# Substitutions in a minibinder for a single-stranded DNA-binding protein

Our target was the single-stranded DNA-binding protein from Rhodococcus.

Target sequence: MALANLSGKGFIIGEIELKFIGDRPVANFPVAFNKDKKNESTGQWEKDKSAVIRCAAWGPLAEFVKENFDAKTEIELSGEFYIRPYEKDGETRQSAELTVRTVSSPIPKRKSNNDAPADPWGSA

Starting binder sequence: SEEARRILRYLRELLRRIEGFAEHEYLRELARNFTRFFEQEIDEAEDWFREIEEAGEESEEERRELLRYIRNLRNSMEMVLDFFERKAAQ

Modelled complex:
């Protein structure tokens, strides 16, 4: 069995931390994925759905991410997704994590009539 | 258009260069992953271009959207290739 693949466009919301475990570099960084909706009563855009995923890139990909991306930057990525349980303050919590396989700057795709506004992320 | 055709040919050349980095042990897995990713994007762009050519008269807006897509794809591929060239030189 293999873990699920996840891909998408997100926003790096924290520092890209590059460190080494032995000789192997790893970059850890949090990515937010948001979908907005238009409030029919006010005409204003507001958050509809969101997720924060803790991304890890290994080896030369870690170096690539550290060199080419920063906090508050849009990123398109794919990889293997899983949930890691952990303990904090006597409670079991869950962390959404992604082992990243590929990244890029977002590549605009062919438009669809049902798409949300072009820049739902607002602050990239 | 002739610009779109020229860029698409260039993307195929960039892809071959990226694929070549699979010969470098440190970069091998990453080069293979990027090759698969970009090949899929190029295939999609080539299909889109063929649709425009086969339809005959297409909107200028759709042609502009294709150009924007393949130019951004080119930039992403050049970023990856530049990184590979620098790391292979170390």
């Amino acid at each position: 069995m293999a873990l699920a693949n996840l891909s998408g466009k997100g926003f790096i919301i924290g520092e890209i931390e590059l460190k080494f475990i032995g000789d192997r570099p790893v970059a850890n960084f949090p990515v937010a994925f948001n979908k907005d909706k238009k409030n029919e009563s006010t005409g204003q855009w507001e958050k509809d759905k969101s997720a924060v995923i803790r991304c890890a890139a290994w080896g030369p990909l870690a170096e690539f991410v550290k060199e080419n991306f920063d906090a508050k930057t849009e990123i398109e990525l794919s990889g293997e997704f899983y949930i890691r349980p952990y303990e904090k303050d006597g409670e079991t919590r869950q962390s959404a994590e992604l082992t990243v396989r590929t990244v890029s700057s977002p590549i605009p795709k062919r438009k669809s009539n049902n798409d949300a506004p072009a820049d739902p992320w607002g602050s990239a | 258009s002739e610009e779109a055709r020229r860029i698409l040919r260039y993307l195929r050349e960039l892809l071959r260069r990226i694929e070549g980095f699979a010969e470098h042990e440190y970069l091998r897995e990453l080069a293979r992953n990027f090759t698969r990713f970009f090949e899929q994007e190029i295939d999609e762009a080539e299909d889109w271009f063929r649709e425009i050519e086969e339809a005959g008269e297409e909107s200028e807006e759709e042609r502009r959207e294709l150009l924007r897509y393949i130019r951004n794809l080119r930039n992403s591929m050049e970023m990856v290739l530049d990184f590979f060239e620098r790391k292979a030189a170390q």

Every structure and effect here was predicted by computer and judged at the binding interface, not measured.

## 1. E41→D

We began with E41→D in the binder's second helix, and computed binding went down. Glutamate had formed a salt bridge with the target's K109, whereas aspartate, one carbon shorter, only grazed target S105. The binder also shifted, losing contacts with target P60, R101 and K109, so the cost may have been spread across the interface. The starting binder remained the parent sequence, the best so far and the basis for the next design.

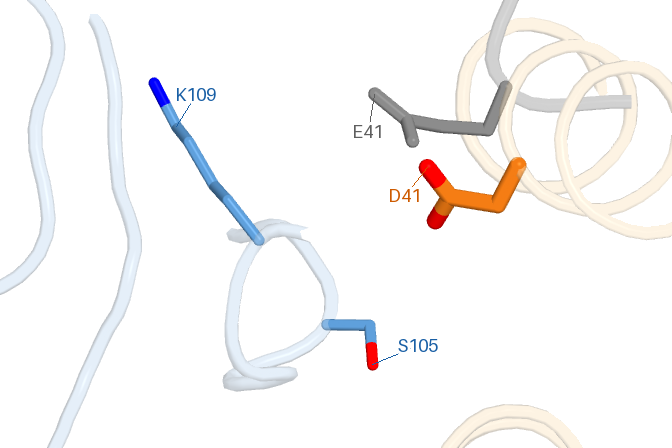
E41→D near target S105 and K109, with the old side chain gray, the new one orange and target residues blue. The close-ups each come from a single predicted structure, whose polar contacts are dashed; some don't hold up in repeat predictions, and the text doesn't count them.

## 2. V80→F

In the third helix, V80→F lowered computed binding. Valine had rested against the target's F64, and phenylalanine reached both F64 and V103. But the binder's F34 lost its own contact with F64, suggesting that the added ring displaced a useful partner.

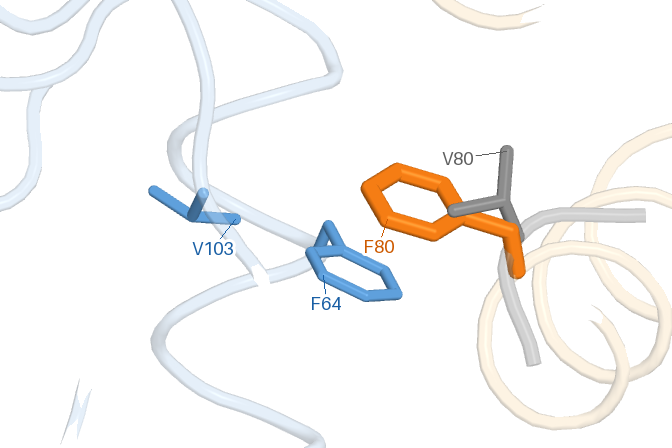
V80→F beside target F64 and V103.

## 3. F37→L and I52→V

With F37→L and I52→V, both in the second helix, computed binding went up. Leucine kept phenylalanine's contact with target I107 and added S104, while position 52 made no lasting target contact before or after. The binder settled differently, giving up some packing elsewhere. Leucine may have fitted better, but neither substitution was tested alone. Both entered the parent sequence.

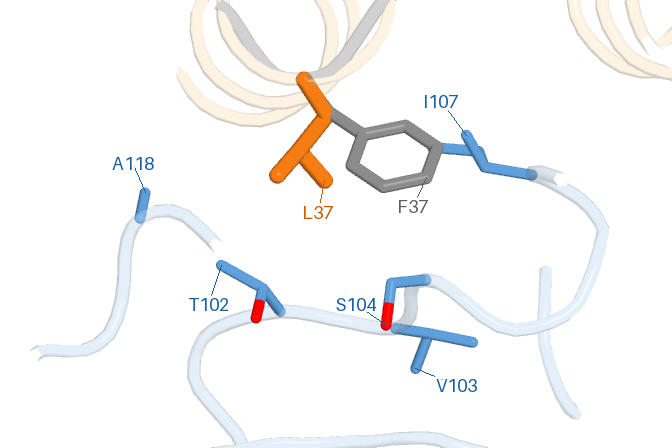
F37→L with target T102, V103, S104, I107 and A118, the old binder overlaid on the new pose.

## 4. S76→N

Computed binding went down with S76→N in the third helix. Serine had touched target P106 and hydrogen-bonded to its backbone. Asparagine instead bonded to the backbone of target S105 and lay against S104, S105 and I107 as the binder moved. Despite contacts gained elsewhere, this arrangement apparently suited the loop less well, and serine stayed.

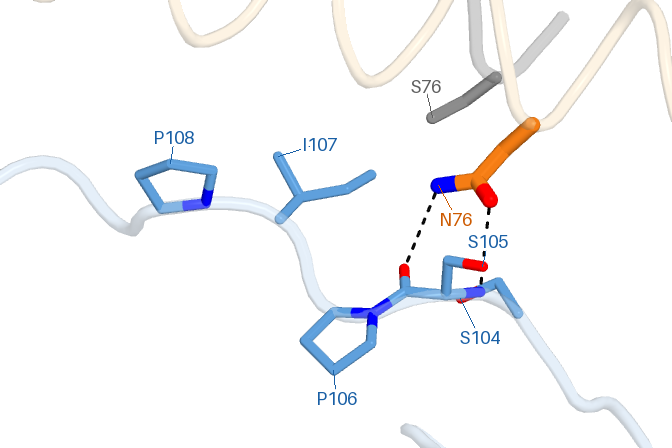
S76→N beside target residues S104 through P108.

## 5. F34→T

Back in the second helix, F34→T sent computed binding sharply down. Phenylalanine had packed against the target's F64, but the small, polar threonine found no stable partner. The binder's M79 lost F64 too, so removing the ring probably loosened a shared hydrophobic cluster.

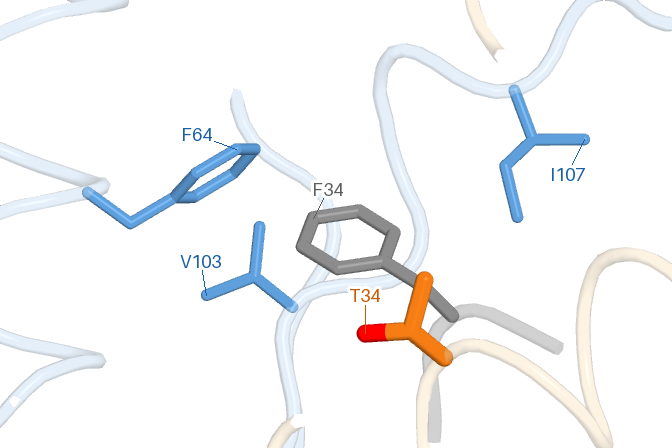
F34→T with target F64, V103 and I107.

## 6. Q40→A

Q40→A left computed binding essentially unchanged. Neither glutamine nor alanine at this second-helix position held a consistent contact with the target, which probably explains the indifference. The parent sequence kept Q40.

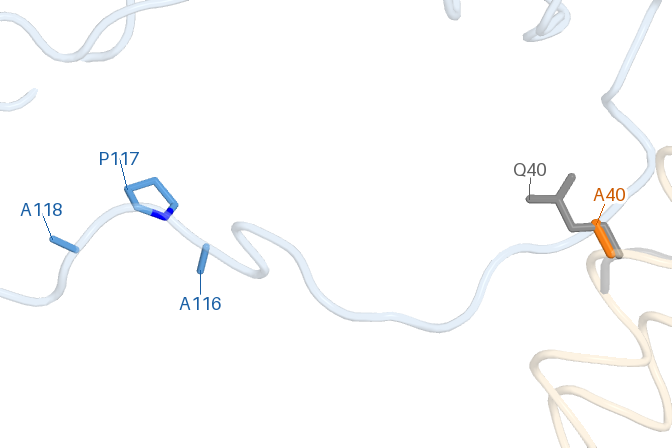
Q40→A with target A116, P117 and A118.

## 7. F34→W and F83→M

Pairing F34→W with F83→M brought computed binding far down. In the parent sequence, both phenylalanines had met target F64, and F83, on the third helix, also lay against target E63 and E67. This design could not be placed reliably on the target, so there were no new contacts to tell us which substitution mattered.

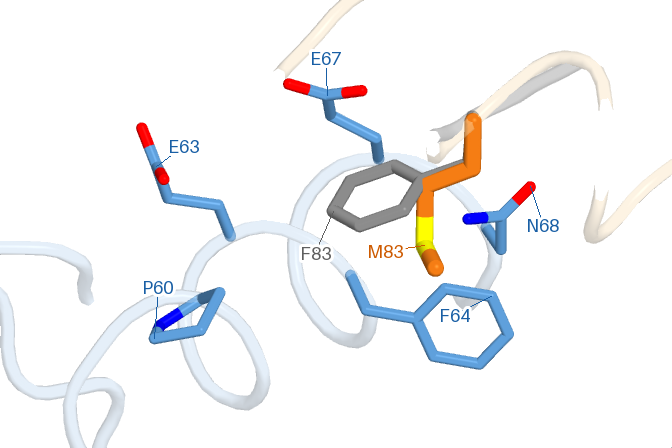
F83→M overlaid on the earlier pose, with target P60, E63, F64, E67 and N68.

## 8. Y26→V

Next came Y26→V in the second helix, and computed binding fell steeply. Tyrosine had packed against the target's P60 and E63 and donated a hydrogen bond to E63. Valine retained only P60, presumably because it had neither the reach nor the hydroxyl to engage the glutamate.

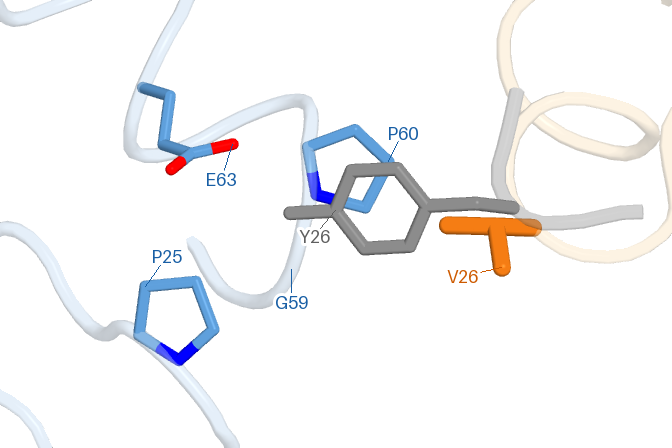
Y26→V with target P25, G59, P60 and E63.

## 9. Y26→L

What about Y26→L? Computed binding again went far down. Leucine merely brushed target P60, the contacts with E63 disappeared, and the binder shifted. A longer aliphatic side chain seemed no substitute for tyrosine's ring and polar tip.

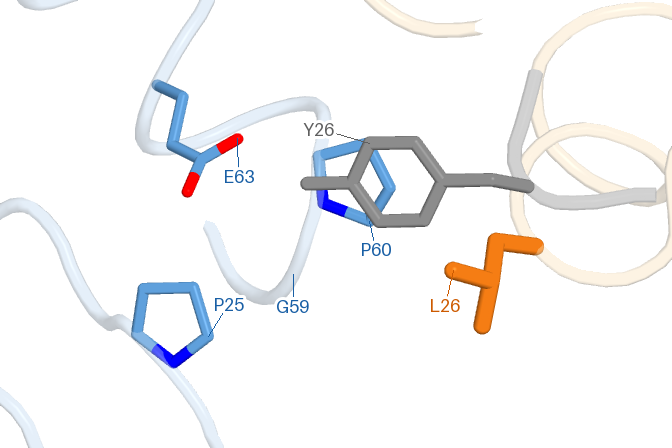
Y26→L near target P25, G59, P60 and E63.

## 10. Y26→V and N33→V

Combining Y26→V with N33→V in the same helix produced a large drop in computed binding. Binder N33 had only skimmed target R101 and T102, while Y26 had supplied the hydrogen bond to target E63. No dependable pose emerged. Since Y26→V had been very costly alone, it may have accounted for much of this loss.

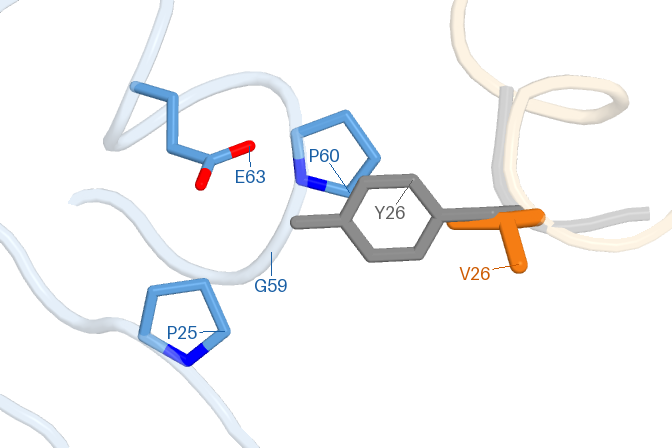
Y26→V from the paired design, with target P25, G59, P60 and E63.

## 11. E62→M and F83→R

In the third helix, E62→M with F83→R drove computed binding sharply down. The first removed the charge behind a salt bridge to target R110, and the second put a charge where a ring had met target F64. Either could have hurt, but the predicted placement was too uncertain to explain the result.

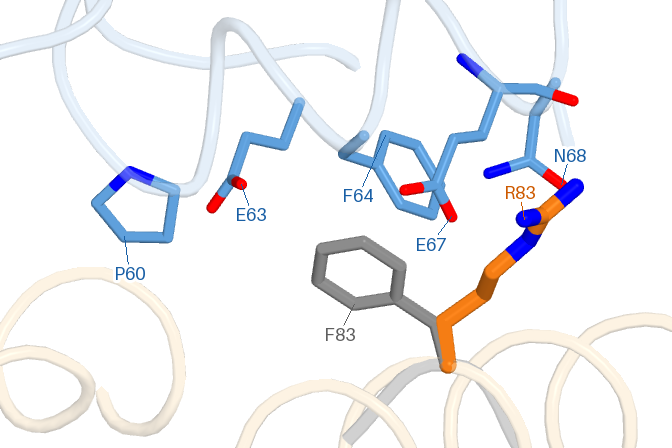
F83→R overlaid on the earlier pose, with target P60, E63, F64, E67 and N68.

## 12. Y26→F and K87→R

With Y26→F and K87→R, computed binding went down a long way. Arginine, in the third helix, preserved lysine's salt bridges to target E63 and E67. Phenylalanine, however, lost tyrosine's hold on E63 and scarcely reached target P60. That pointed toward the missing hydroxyl, although this design did not separate the substitutions.

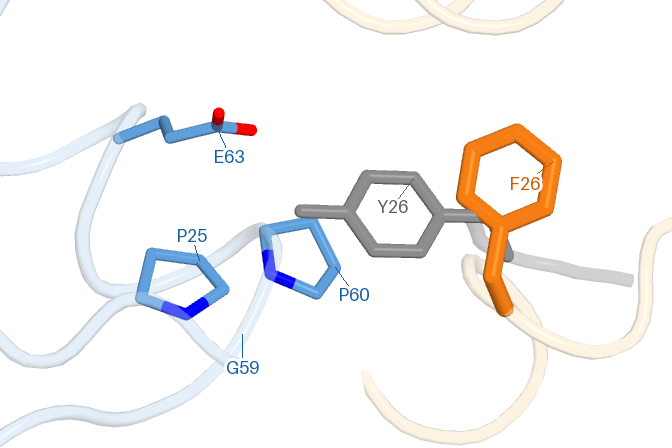
Y26→F with target P25, G59, P60 and E63.

## 13. E41→W and W48→Q

The second-helix pair E41→W and W48→Q lowered computed binding. In the current parent sequence, E41 lay against target I107, and tryptophan there met S104 instead. Meanwhile, glutamine lost the packing that W48 had provided against target R110. Aromatic rings often pair well with arginine, so that loss may have contributed.

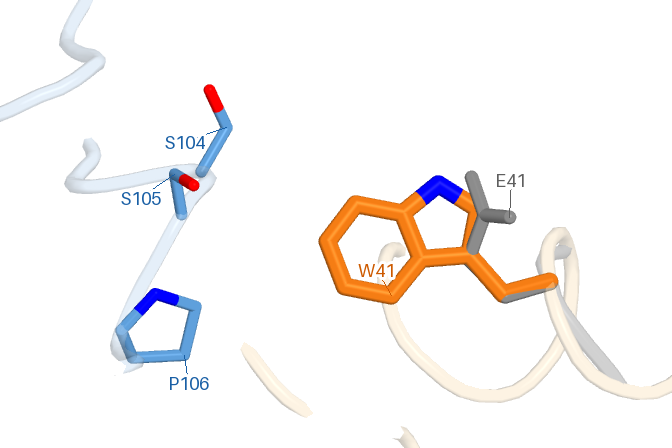
E41→W with target S104, S105 and P106, the old binder overlaid on the new pose.

## 14. E41→V

With E41→V, computed binding went up. Like glutamate, valine packed against target I107, and the binder's Y69 gained a hydrogen bond to the backbone of target P108. A compact, nonpolar side chain plausibly suited the isoleucine better than a charged or bulky one. V41 joined the parent sequence.

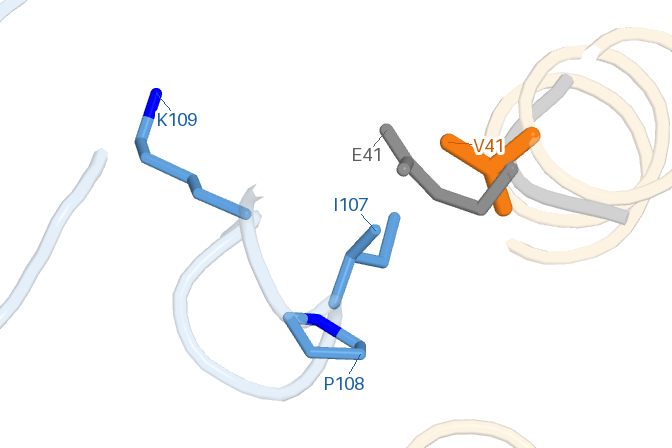
E41→V beside target I107, P108 and K109.

## 15. L30→F

L30→F, also in the second helix, took computed binding down. Phenylalanine kept leucine's contacts with target P60 and L61 and added F64, but the binder's V80 lost target P106. As with V80→F, an extra ring near F64 may have disturbed neighbouring packing.

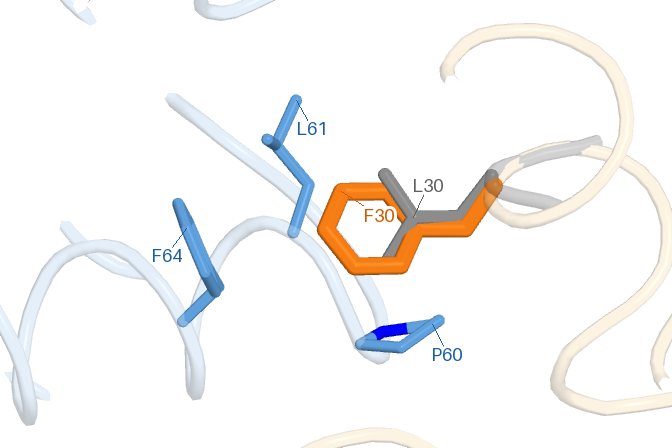
L30→F with target P60, L61 and F64.

## 16. S76→N

S76→N returned, now alongside V41, and computed binding went up. Asparagine preserved serine's packing and backbone hydrogen bond with target P106, and added both kinds of contact with target W121. Binder M79 left target F64 and P106 for W121, binder V80 also reached W121, and binder F38 met P106.

The amide apparently bridged separate stretches of the target. Only position 41 distinguished this design from design 4, which showed how much a substitution could depend on its background. N76 was carried forward.

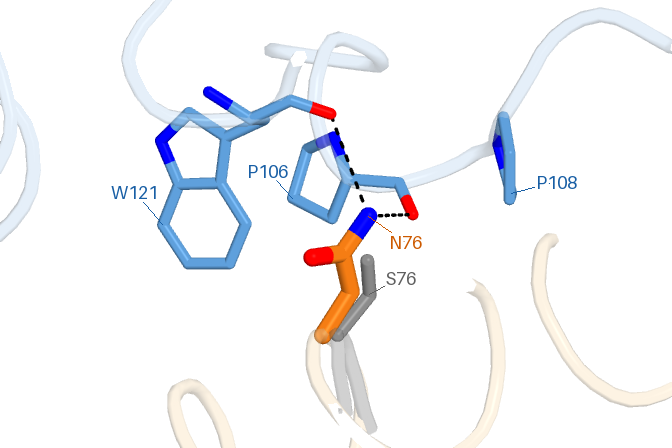
S76→N with target P106, P108 and W121.

## 17. L30→F and F34→N

Computed binding fell when L30→F was paired with F34→N. Position 34 traded packing against target F64 and P106 for a hydrogen bond to the backbone of V103, while binder F30 added F64 in a shifted pose. The new ring may have partly covered for the old one, but the parent sequence stood.

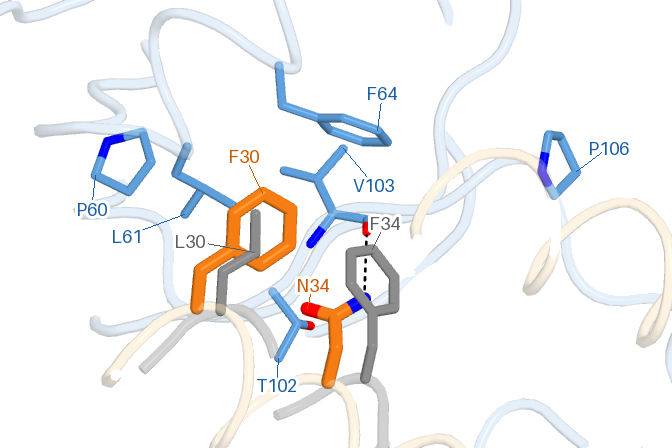
L30→F and F34→N with target P60, L61, F64, T102, V103 and P106.

## 18. Y26→F

Y26→F on its own sent computed binding far down. The ring still met target P60 but lost the contact with G59 and the hydrogen bond to E63. Farther away, binder N76 lost its hydrogen bond to target W121, and binder V80 its packing there. Only a hydroxyl had been removed, making this our clearest evidence that the bond to E63 helped anchor the binder.

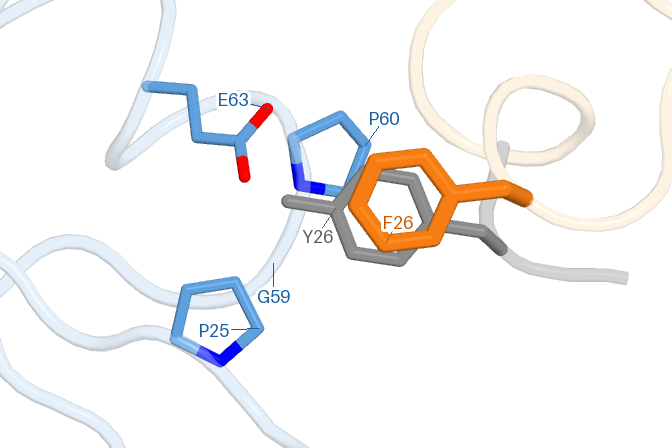
Y26→F beside target P25, G59, P60 and E63.

## 19. N33→W

With N33→W, computed binding went down. Asparagine had only grazed target R101 and T102, whereas tryptophan lay along T102, V103 and S104. Target K111 gained a contact with binder E65 but also came close to the like-charged binder R68. Repulsion was possible, though the contacts gave no clear explanation. N33 stayed.

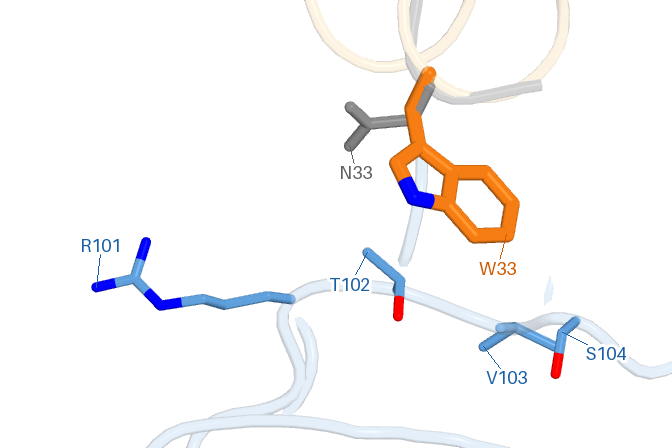
N33→W with target R101, T102, V103 and S104.

## What the predictions favored

The best overall was design 16, carrying F37→L, E41→V, I52→V and S76→N. Its computed binding was far above that of the starting binder, and its interface was predicted with confidence.

Final binder sequence: SEEARRILRYLRELLRRIEGFAEHEYLRELARNFTRLFEQVIDEAEDWFREVEEAGEESEEERRELLRYIRNLRNNMEMVLDFFERKAAQ

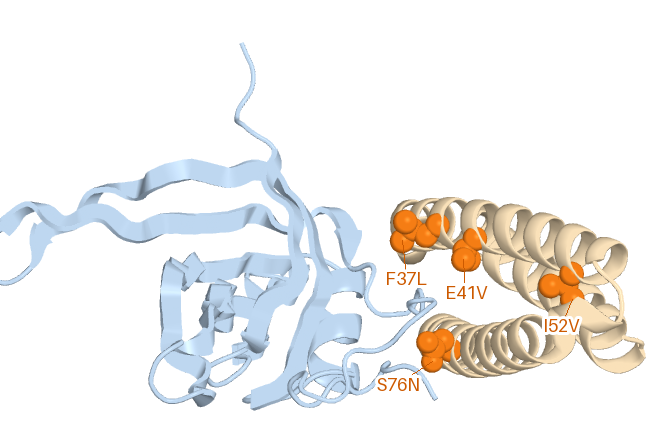
The final complex, with the target pale blue, the binder pale orange and the substituted side chains as orange spheres.

So what did this target want? At its helical patch, the predictions favored tyrosine at binder position 26, with the ring against target P60 and the hydroxyl bonded to E63. They favored binder L30 against target P60 and L61, and binder F34, V80 and F83 around target F64. Binder R86 and K87 supplied positive charge to the neighbouring target glutamates, though neither was tested alone.

Along the target's loops, the predictions favored compact hydrophobic side chains at I107: binder V41 and, less certainly, L37. With V41 present, they preferred asparagine at binder position 76, bonded to the backbones of target P106 and W121. Binder Y69 held the backbone of target P108, while the binder's aromatic W48 and acidic E62, changed only in paired designs, met target R110.

The predictions argued against replacing binder Y26, putting a small polar residue at position 34, or adding bulky rings at positions 30, 33 and 80. Each of those rings reached more of the target, yet computed binding went down.